Mutating a nanobody against MsrB

The target was peptide methionine sulfoxide reductase MsrB: MSDETASKVQKSDQEWREQLTPEQYQVTRCGGTERAFTGPYWDNKKPGRYYCIGCGKLLFDSETKYDSGSGWPSFWAPVEQDAVSLAEDTSYGMHRIEVRCADCEAHLGHVFNDGPQPTGLRYCMNGTALSFEERDE

The starting nanobody, numbered sequentially rather than by an antibody scheme, was: QVQLQESGGGLVQAGGSLRLSCAASGTSSSLGYMGWYRQAPGKERELVAGIFIDGETIYADSVKSRFTISRDNAKNTVYLQMNSLKPEDTAVYYCAALLGVTDEDSYWGQGTQVTVSS

Predicted complex (target, then binder):
Amino acid sequence: MSDETASKVQKSDQEWREQLTPEQYQVTRCGGTERAFTGPYWDNKKPGRYYCIGCGKLLFDSETKYDSGSGWPSFWAPVEQDAVSLAEDTSYGMHRIEVRCADCEAHLGHVFNDGPQPTGLRYCMNGTALSFEERDE
Amino acid sequence: QVQLQESGGGLVQAGGSLRLSCAASGTSSSLGYMGWYRQAPGKERELVAGIFIDGETIYADSVKSRFTISRDNAKNTVYLQMNSLKPEDTAVYYCAALLGVTDEDSYWGQGTQVTVSS
């Protein structure tokens, strides 16, 4: 039986509460989901890169972002597979696959099989869990 | 599971009006969000209007003064009143819903054609 590897970024709950807004903390550390259409980036079409709000890890690039119509920013792939980690989530009577930041284990959102080619995946992320850096033209 | 059925589309002259309806079935719960989206040939699907179970609404800027979304929670039905229609409003209009406002699974109707002639 192999031991689980600790994440690269570890902070106390108090340290996270001091760094994060209440909304960011509720999403990233408590597993919350922002209300559809109320968070940032669901309608952002600017080219750029998306980082974990907690630890600053690069997670997604606008090149994989698409309009899913769901009210959350959606991507068909992360920048690389090990940027995120996946876990089963059976909360609320649902069976979903949770997506976490690989470095700080921030809850980011869920991944679904209803996405576009080439992956067929929809990484449905809470915009509150992300920061965006617009790319220079 | 949740099934959405649009109605009310058709052909109308510019400046005219149409009212779209979308009825949800397959659930006893009131839906947390219902909305209208449209897709014209060669364009991406775009949000037109949405309404939450608490009555809050959102609108695309292009329709804000001309379209009105409303819902009847007892019937699980959403309506889109479209006034002052323009040829650029021509599209297939889709109804979409979320069971809860934080439920990332979405449900979609088959779409209804709206054609606005000049």

All structures and binding effects here were computed, not measured, and may be mistaken.

Round 1 tried F52M, and the binder was predicted to hold the target much less firmly. In the starting design, which served as the baseline, F52 in CDR2 lay against the target's R35 and F37. The variant could not be placed reliably on the target. A flat ring suits both an aromatic neighbor and the face of an arginine, and methionine may have been a poor substitute.

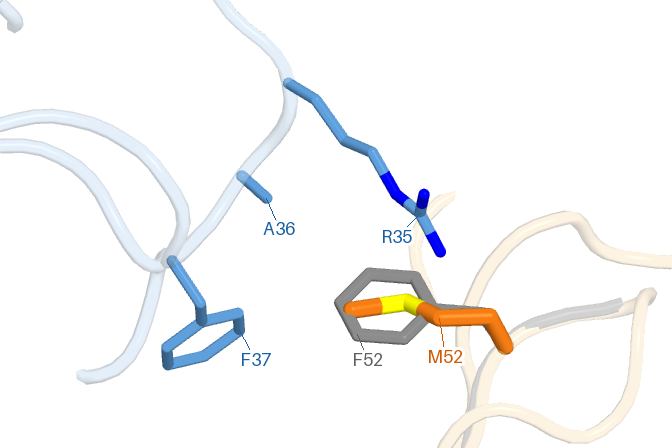
F52M overlaid on the baseline pose near target R35 and F37, with the old side chain in gray, the new one in orange and target residues in blue. Dashes in these pictures mark polar contacts in a single prediction; the description keeps to bonds found in a majority of the models.

Round 2 introduced Y33N, and the modelled hold on the target became far weaker. The binder's Y33, in CDR1, had also rested against target F37, and with asparagine no dependable pose emerged. A short, polar amide probably could not cover that phenyl ring as tyrosine had.

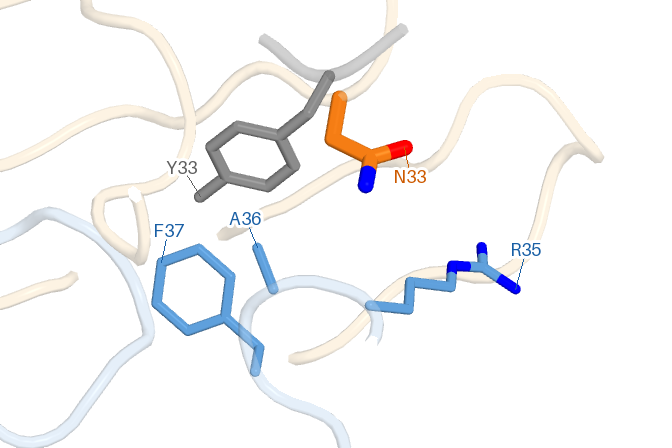
Y33N overlaid on the baseline pose, with target R35, A36 and F37.

With I58M in round 3, the predicted affinity rose. This CDR2 position touched target F37 both before and after the mutation, so the contacts alone did not explain the gain. Methionine is unbranched and flexible, and may have settled against the ring more comfortably than isoleucine. I58M became part of the baseline.

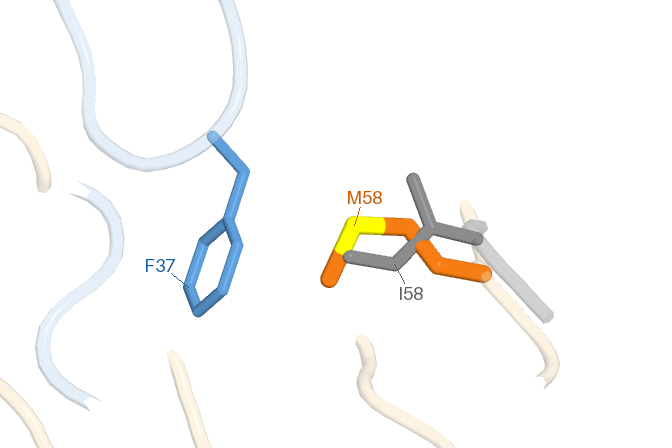
I58M beside target F37.

The E104V variant of round 4 lost a great deal of predicted affinity. The binder's E104, in CDR3, had reached in among target T33, W72, H110, F112 and C124. It formed a salt bridge with target R96 and a hydrogen bond with H110, while its backbone bonded to target R122. Valine left the complex without a trustworthy model, perhaps because a short side chain that branches near the backbone could not fill this pocket.

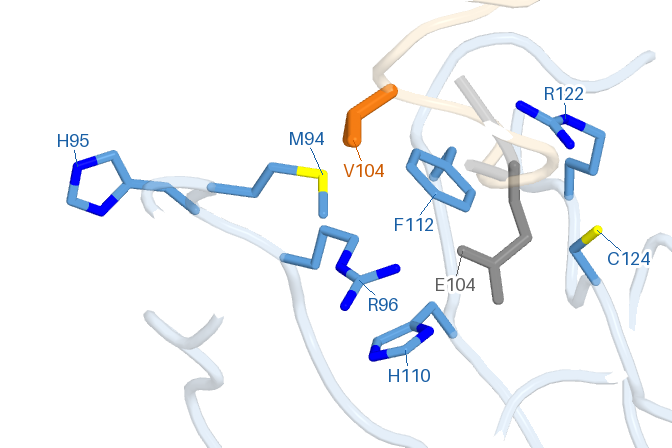
E104V overlaid on the baseline pose, with target R96, H110, F112, R122 and C124.

Round 5's mutation, F52A, greatly weakened computed binding. Alanine removed the entire ring that had met target R35 and F37, and the binder's position became uncertain. A lone methyl group presumably could not span the gap.

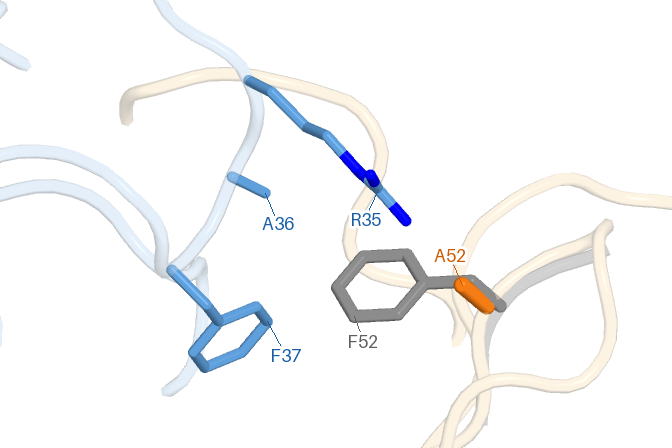
F52A overlaid on the baseline pose, with target R35, A36 and F37.

With T102D in round 6, the binder was expected to grip the target far less firmly. T102 in CDR3 had sat against target T33, and the aspartate variant gave no credible arrangement. The mutation traded a partly nonpolar side chain for a charged one, which may have been costly to bury or repelled by the nearby target E34.

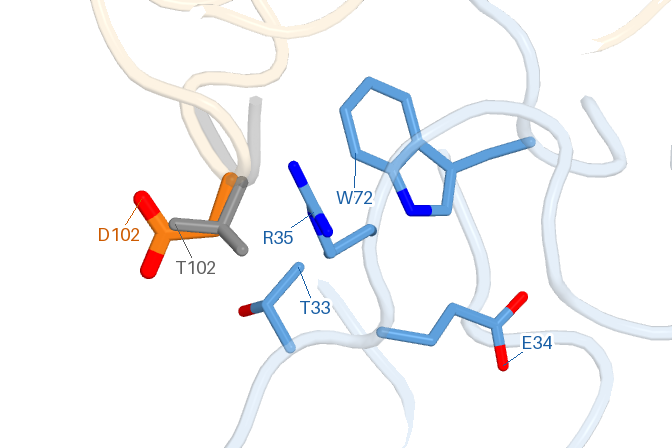
T102D with target T33, E34, R35 and W72.

Round 7 tested E104W, and the prediction was that the target would be held much more weakly. No convincing pose replaced the one in which glutamate had reached target W72, H110 and F112. Tryptophan offers plenty of surface, but its rigid double ring was probably the wrong shape for the pocket.

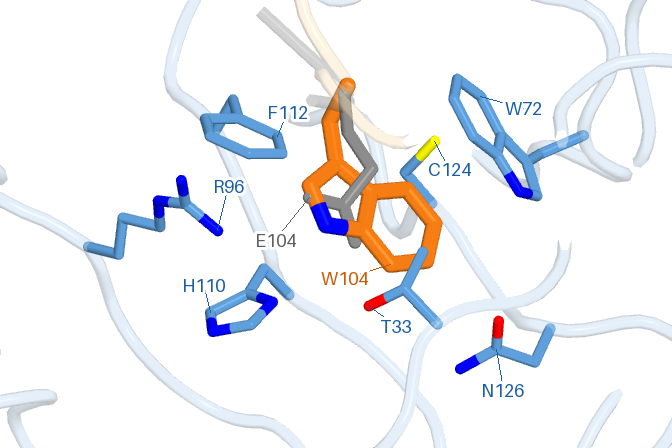
E104W among target T33, W72, R96, H110, F112 and C124.

When D54N was introduced in round 8, modelled affinity fell sharply. The binder's D54, in CDR2, had formed a salt bridge with target R35, and the variant had no well-defined placement. Asparagine is nearly the same size as aspartate but neutral, which pointed to the lost charge as the likely cause.

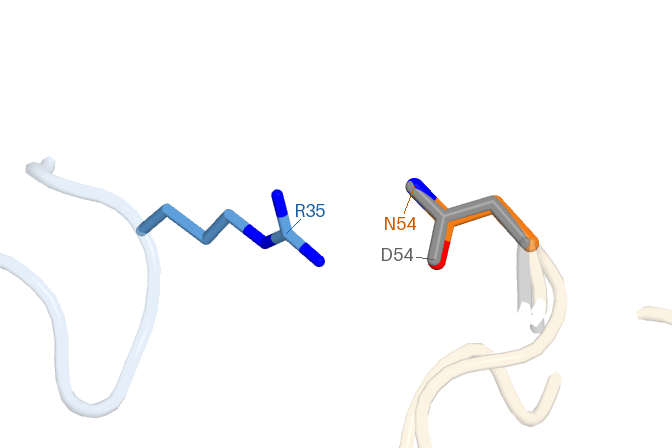
D54N overlaid on the baseline pose, with target R35.

In round 9, the D103N variant lost predicted affinity. Aspartate and asparagine at this CDR3 position both only grazed target W72 and M94. The differences appeared elsewhere, as binder F52 lost its contact with target R35 and binder E104 its close fit against target H110. Removing the charge may have shifted the binder a little, showing how a residue with little direct contact can still matter.

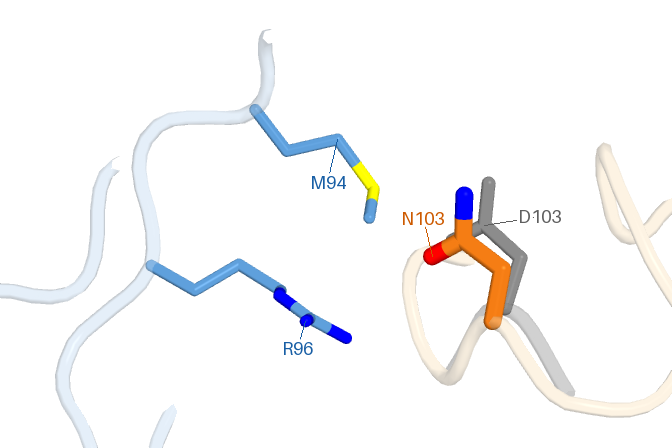
D103N near target M94 and R96.

S106W, in round 10, severely weakened modelled binding. The binder's S106, in CDR3, had just brushed target R122, and with tryptophan the complex could not be modelled with any certainty. The largest side chain may simply have needed more room than the site offered.

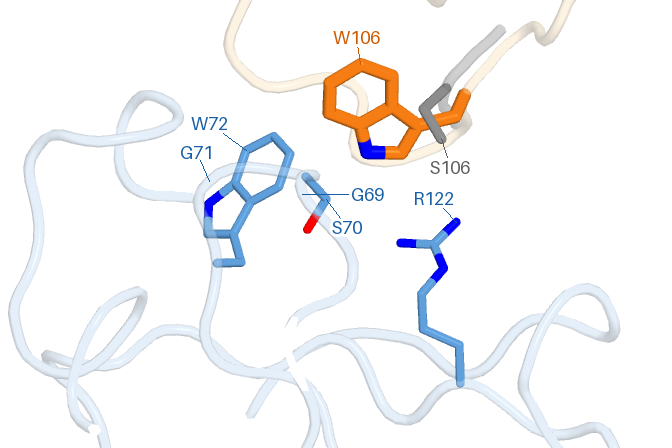
S106W with target G69, S70, G71, W72 and R122.

With L98S in round 11, the binder was predicted to hold on much less firmly. L98 in CDR3 had leaned on target W72, a natural pairing of an aliphatic side chain with an indole ring. The serine variant had no reliable pose, probably because a small hydroxyl-bearing residue could not supply that hydrophobic contact.

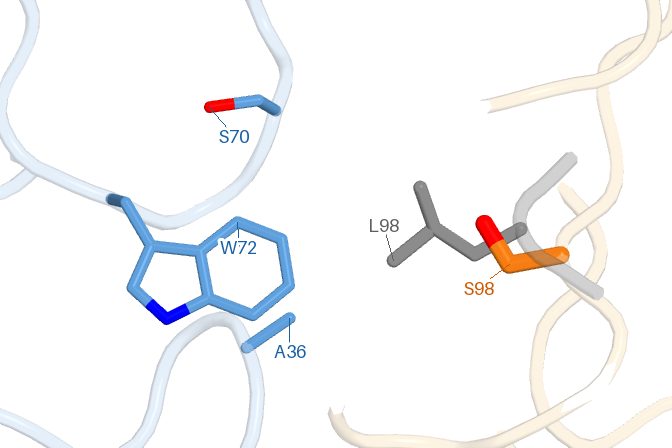
L98S near target A36, S70 and W72.

Round 12 tried F52L, and the computed hold on the target was far weaker, again without a dependable pose. Leucine kept the hydrophobic character of the position, yet it stood in for phenylalanine no more successfully than methionine or alanine had. Together, these variants suggested that the surface at target R35 and F37 favored the aromatic ring itself.

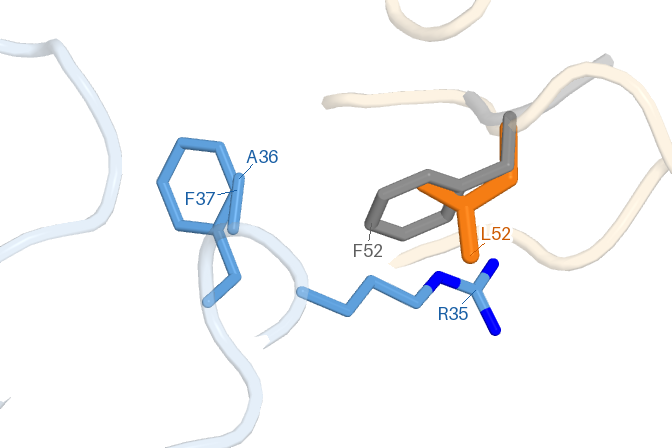
F52L overlaid on the baseline pose, with target R35, A36 and F37.

With E104M introduced in round 13, the predicted affinity rose. Methionine gave up the salt bridge with target R96 and the contacts with H110. It kept target T33, W72, F112 and C124, along with the backbone hydrogen bond to R122, and newly reached target G109, M125 and N126.

Glutamate's charge was therefore dispensable. What glutamate and methionine share, and valine and tryptophan lack, is a slender, flexible chain. The pocket seemed to select for that shape, with its aromatic and sulfur-containing lining favoring the nonpolar version. E104M joined I58M in the baseline.

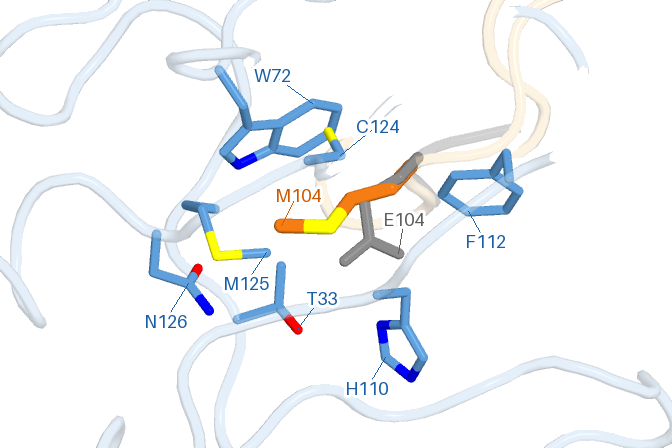
E104M among target T33, W72, F112, C124, M125 and N126.

Round 14's E56L variant lost affinity in the prediction. The binder's E56, in CDR2, had made a salt bridge with target R35. With leucine the binder adopted a different pose, in which L56 met target L86, A87, E88 and I97. Those contacts belonged to another arrangement and were not additions to the old one. As with D54N, removing an acid that faced R35 appeared to unsettle the interface.

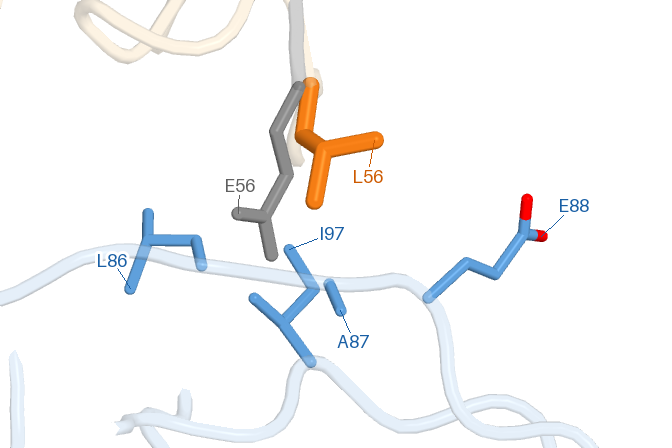
E56L with the previous binder overlaid on the new pose, near target L86, A87, E88 and I97.

In round 15, D105E left predicted binding about as it was. Either acid at this CDR3 position lay against target F112, so the extra methylene seemed easy to accommodate. The backbone of binder D103 gained a hydrogen bond to target R96, but this brought no clear benefit, and the baseline kept D105.

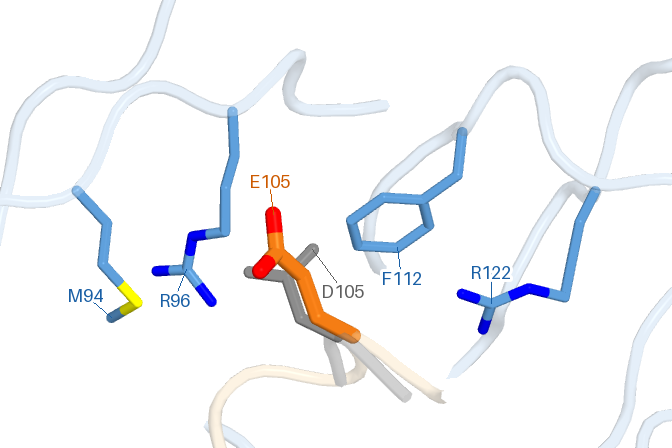
D105E with target M94, R96, F112 and R122.

With S106I in round 16, the binder was predicted to hold the target much more firmly. Serine had only skimmed target S70 and R122, whereas isoleucine sat snugly against target G69 and S70. Glycine leaves the backbone exposed, offering a surface that a compact hydrophobic side chain can cover. Isoleucine probably filled space that serine left empty, without tryptophan's excess bulk. S106I was carried forward into the baseline.

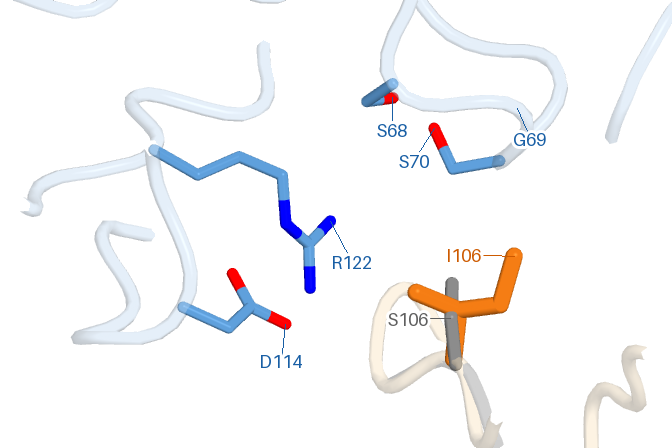
S106I with target S68, G69, S70, D114 and R122.

Round 17 introduced V101S, and the target was expected to be held about equally tightly. Both residues at this CDR3 position touched target R35 and made a backbone-to-backbone hydrogen bond with target A36. That bond needs no particular side chain, which may explain the tolerance. The baseline retained V101.

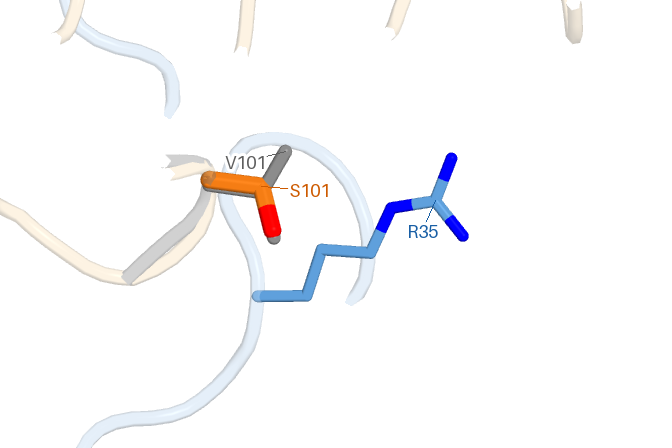
V101S beside target R35.

With L98R in round 18, computed affinity fell steeply. Arginine preserved the contact with target W72 and added a hydrogen bond to the backbone of target S70. Elsewhere, binder D105 gained a salt bridge with target R96 and binder I106 reached target R122, but I106 lost target S70 and binder D103 lost target M94. The new polar bonds may not have repaid the cost of burying a charge and disturbing CDR3. Like L98S, this suggested a preference for a nonpolar side chain here, and L98 stayed.

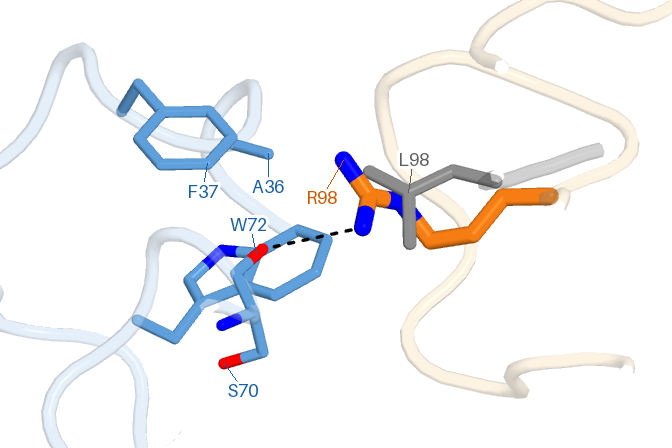
L98R with target A36, F37, S70 and W72.

The best design overall was I58M+E104M+S106I, predicted to bind far better than the start and modelled with a confident interface. Its sequence was: QVQLQESGGGLVQAGGSLRLSCAASGTSSSLGYMGWYRQAPGKERELVAGIFIDGETMYADSVKSRFTISRDNAKNTVYLQMNSLKPEDTAVYYCAALLGVTDMDIYWGQGTQVTVSS

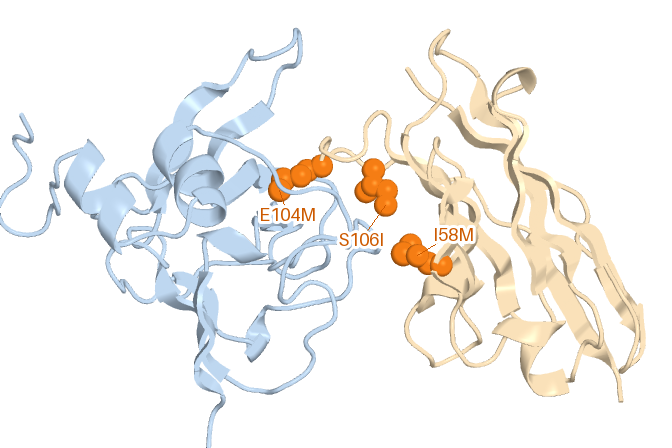
The final complex, with the target in pale blue, the binder in pale orange and the side chains that differ from the start as orange spheres.

For this target, the predictions favored a binder that surrounded target F37 with aromatic rings at binder positions 33 and 52 and a methionine at 58. In CDR3, they favored leucine at 98 against target W72, a slender nonpolar methionine at 104 in the pocket lined by target W72, F112 and C124, and a medium-sized isoleucine at 106 over target G69 and S70. The binder's framework residues Y37 and W108 also met target G69, though neither was varied. Binder position 101, which bonded through its backbone, accepted valine or serine, and 105 accepted either acid.

The predictions also favored keeping the binder's T102 and its acids D54, E56 and D103. The salt bridges from D54 and E56 to target R35 did not appear in the final model, so their role there was less certain. The changes to avoid were removing the rings at binder positions 33 and 52, putting a small polar or a charged residue at 98, adding an acid at 102, shortening 104 to valine, and placing tryptophan at 104 or 106. Throughout, the predicted gains came from nonpolar side chains that suited the shape of their site, while an extra hydrogen bond or salt bridge was no assurance of improvement.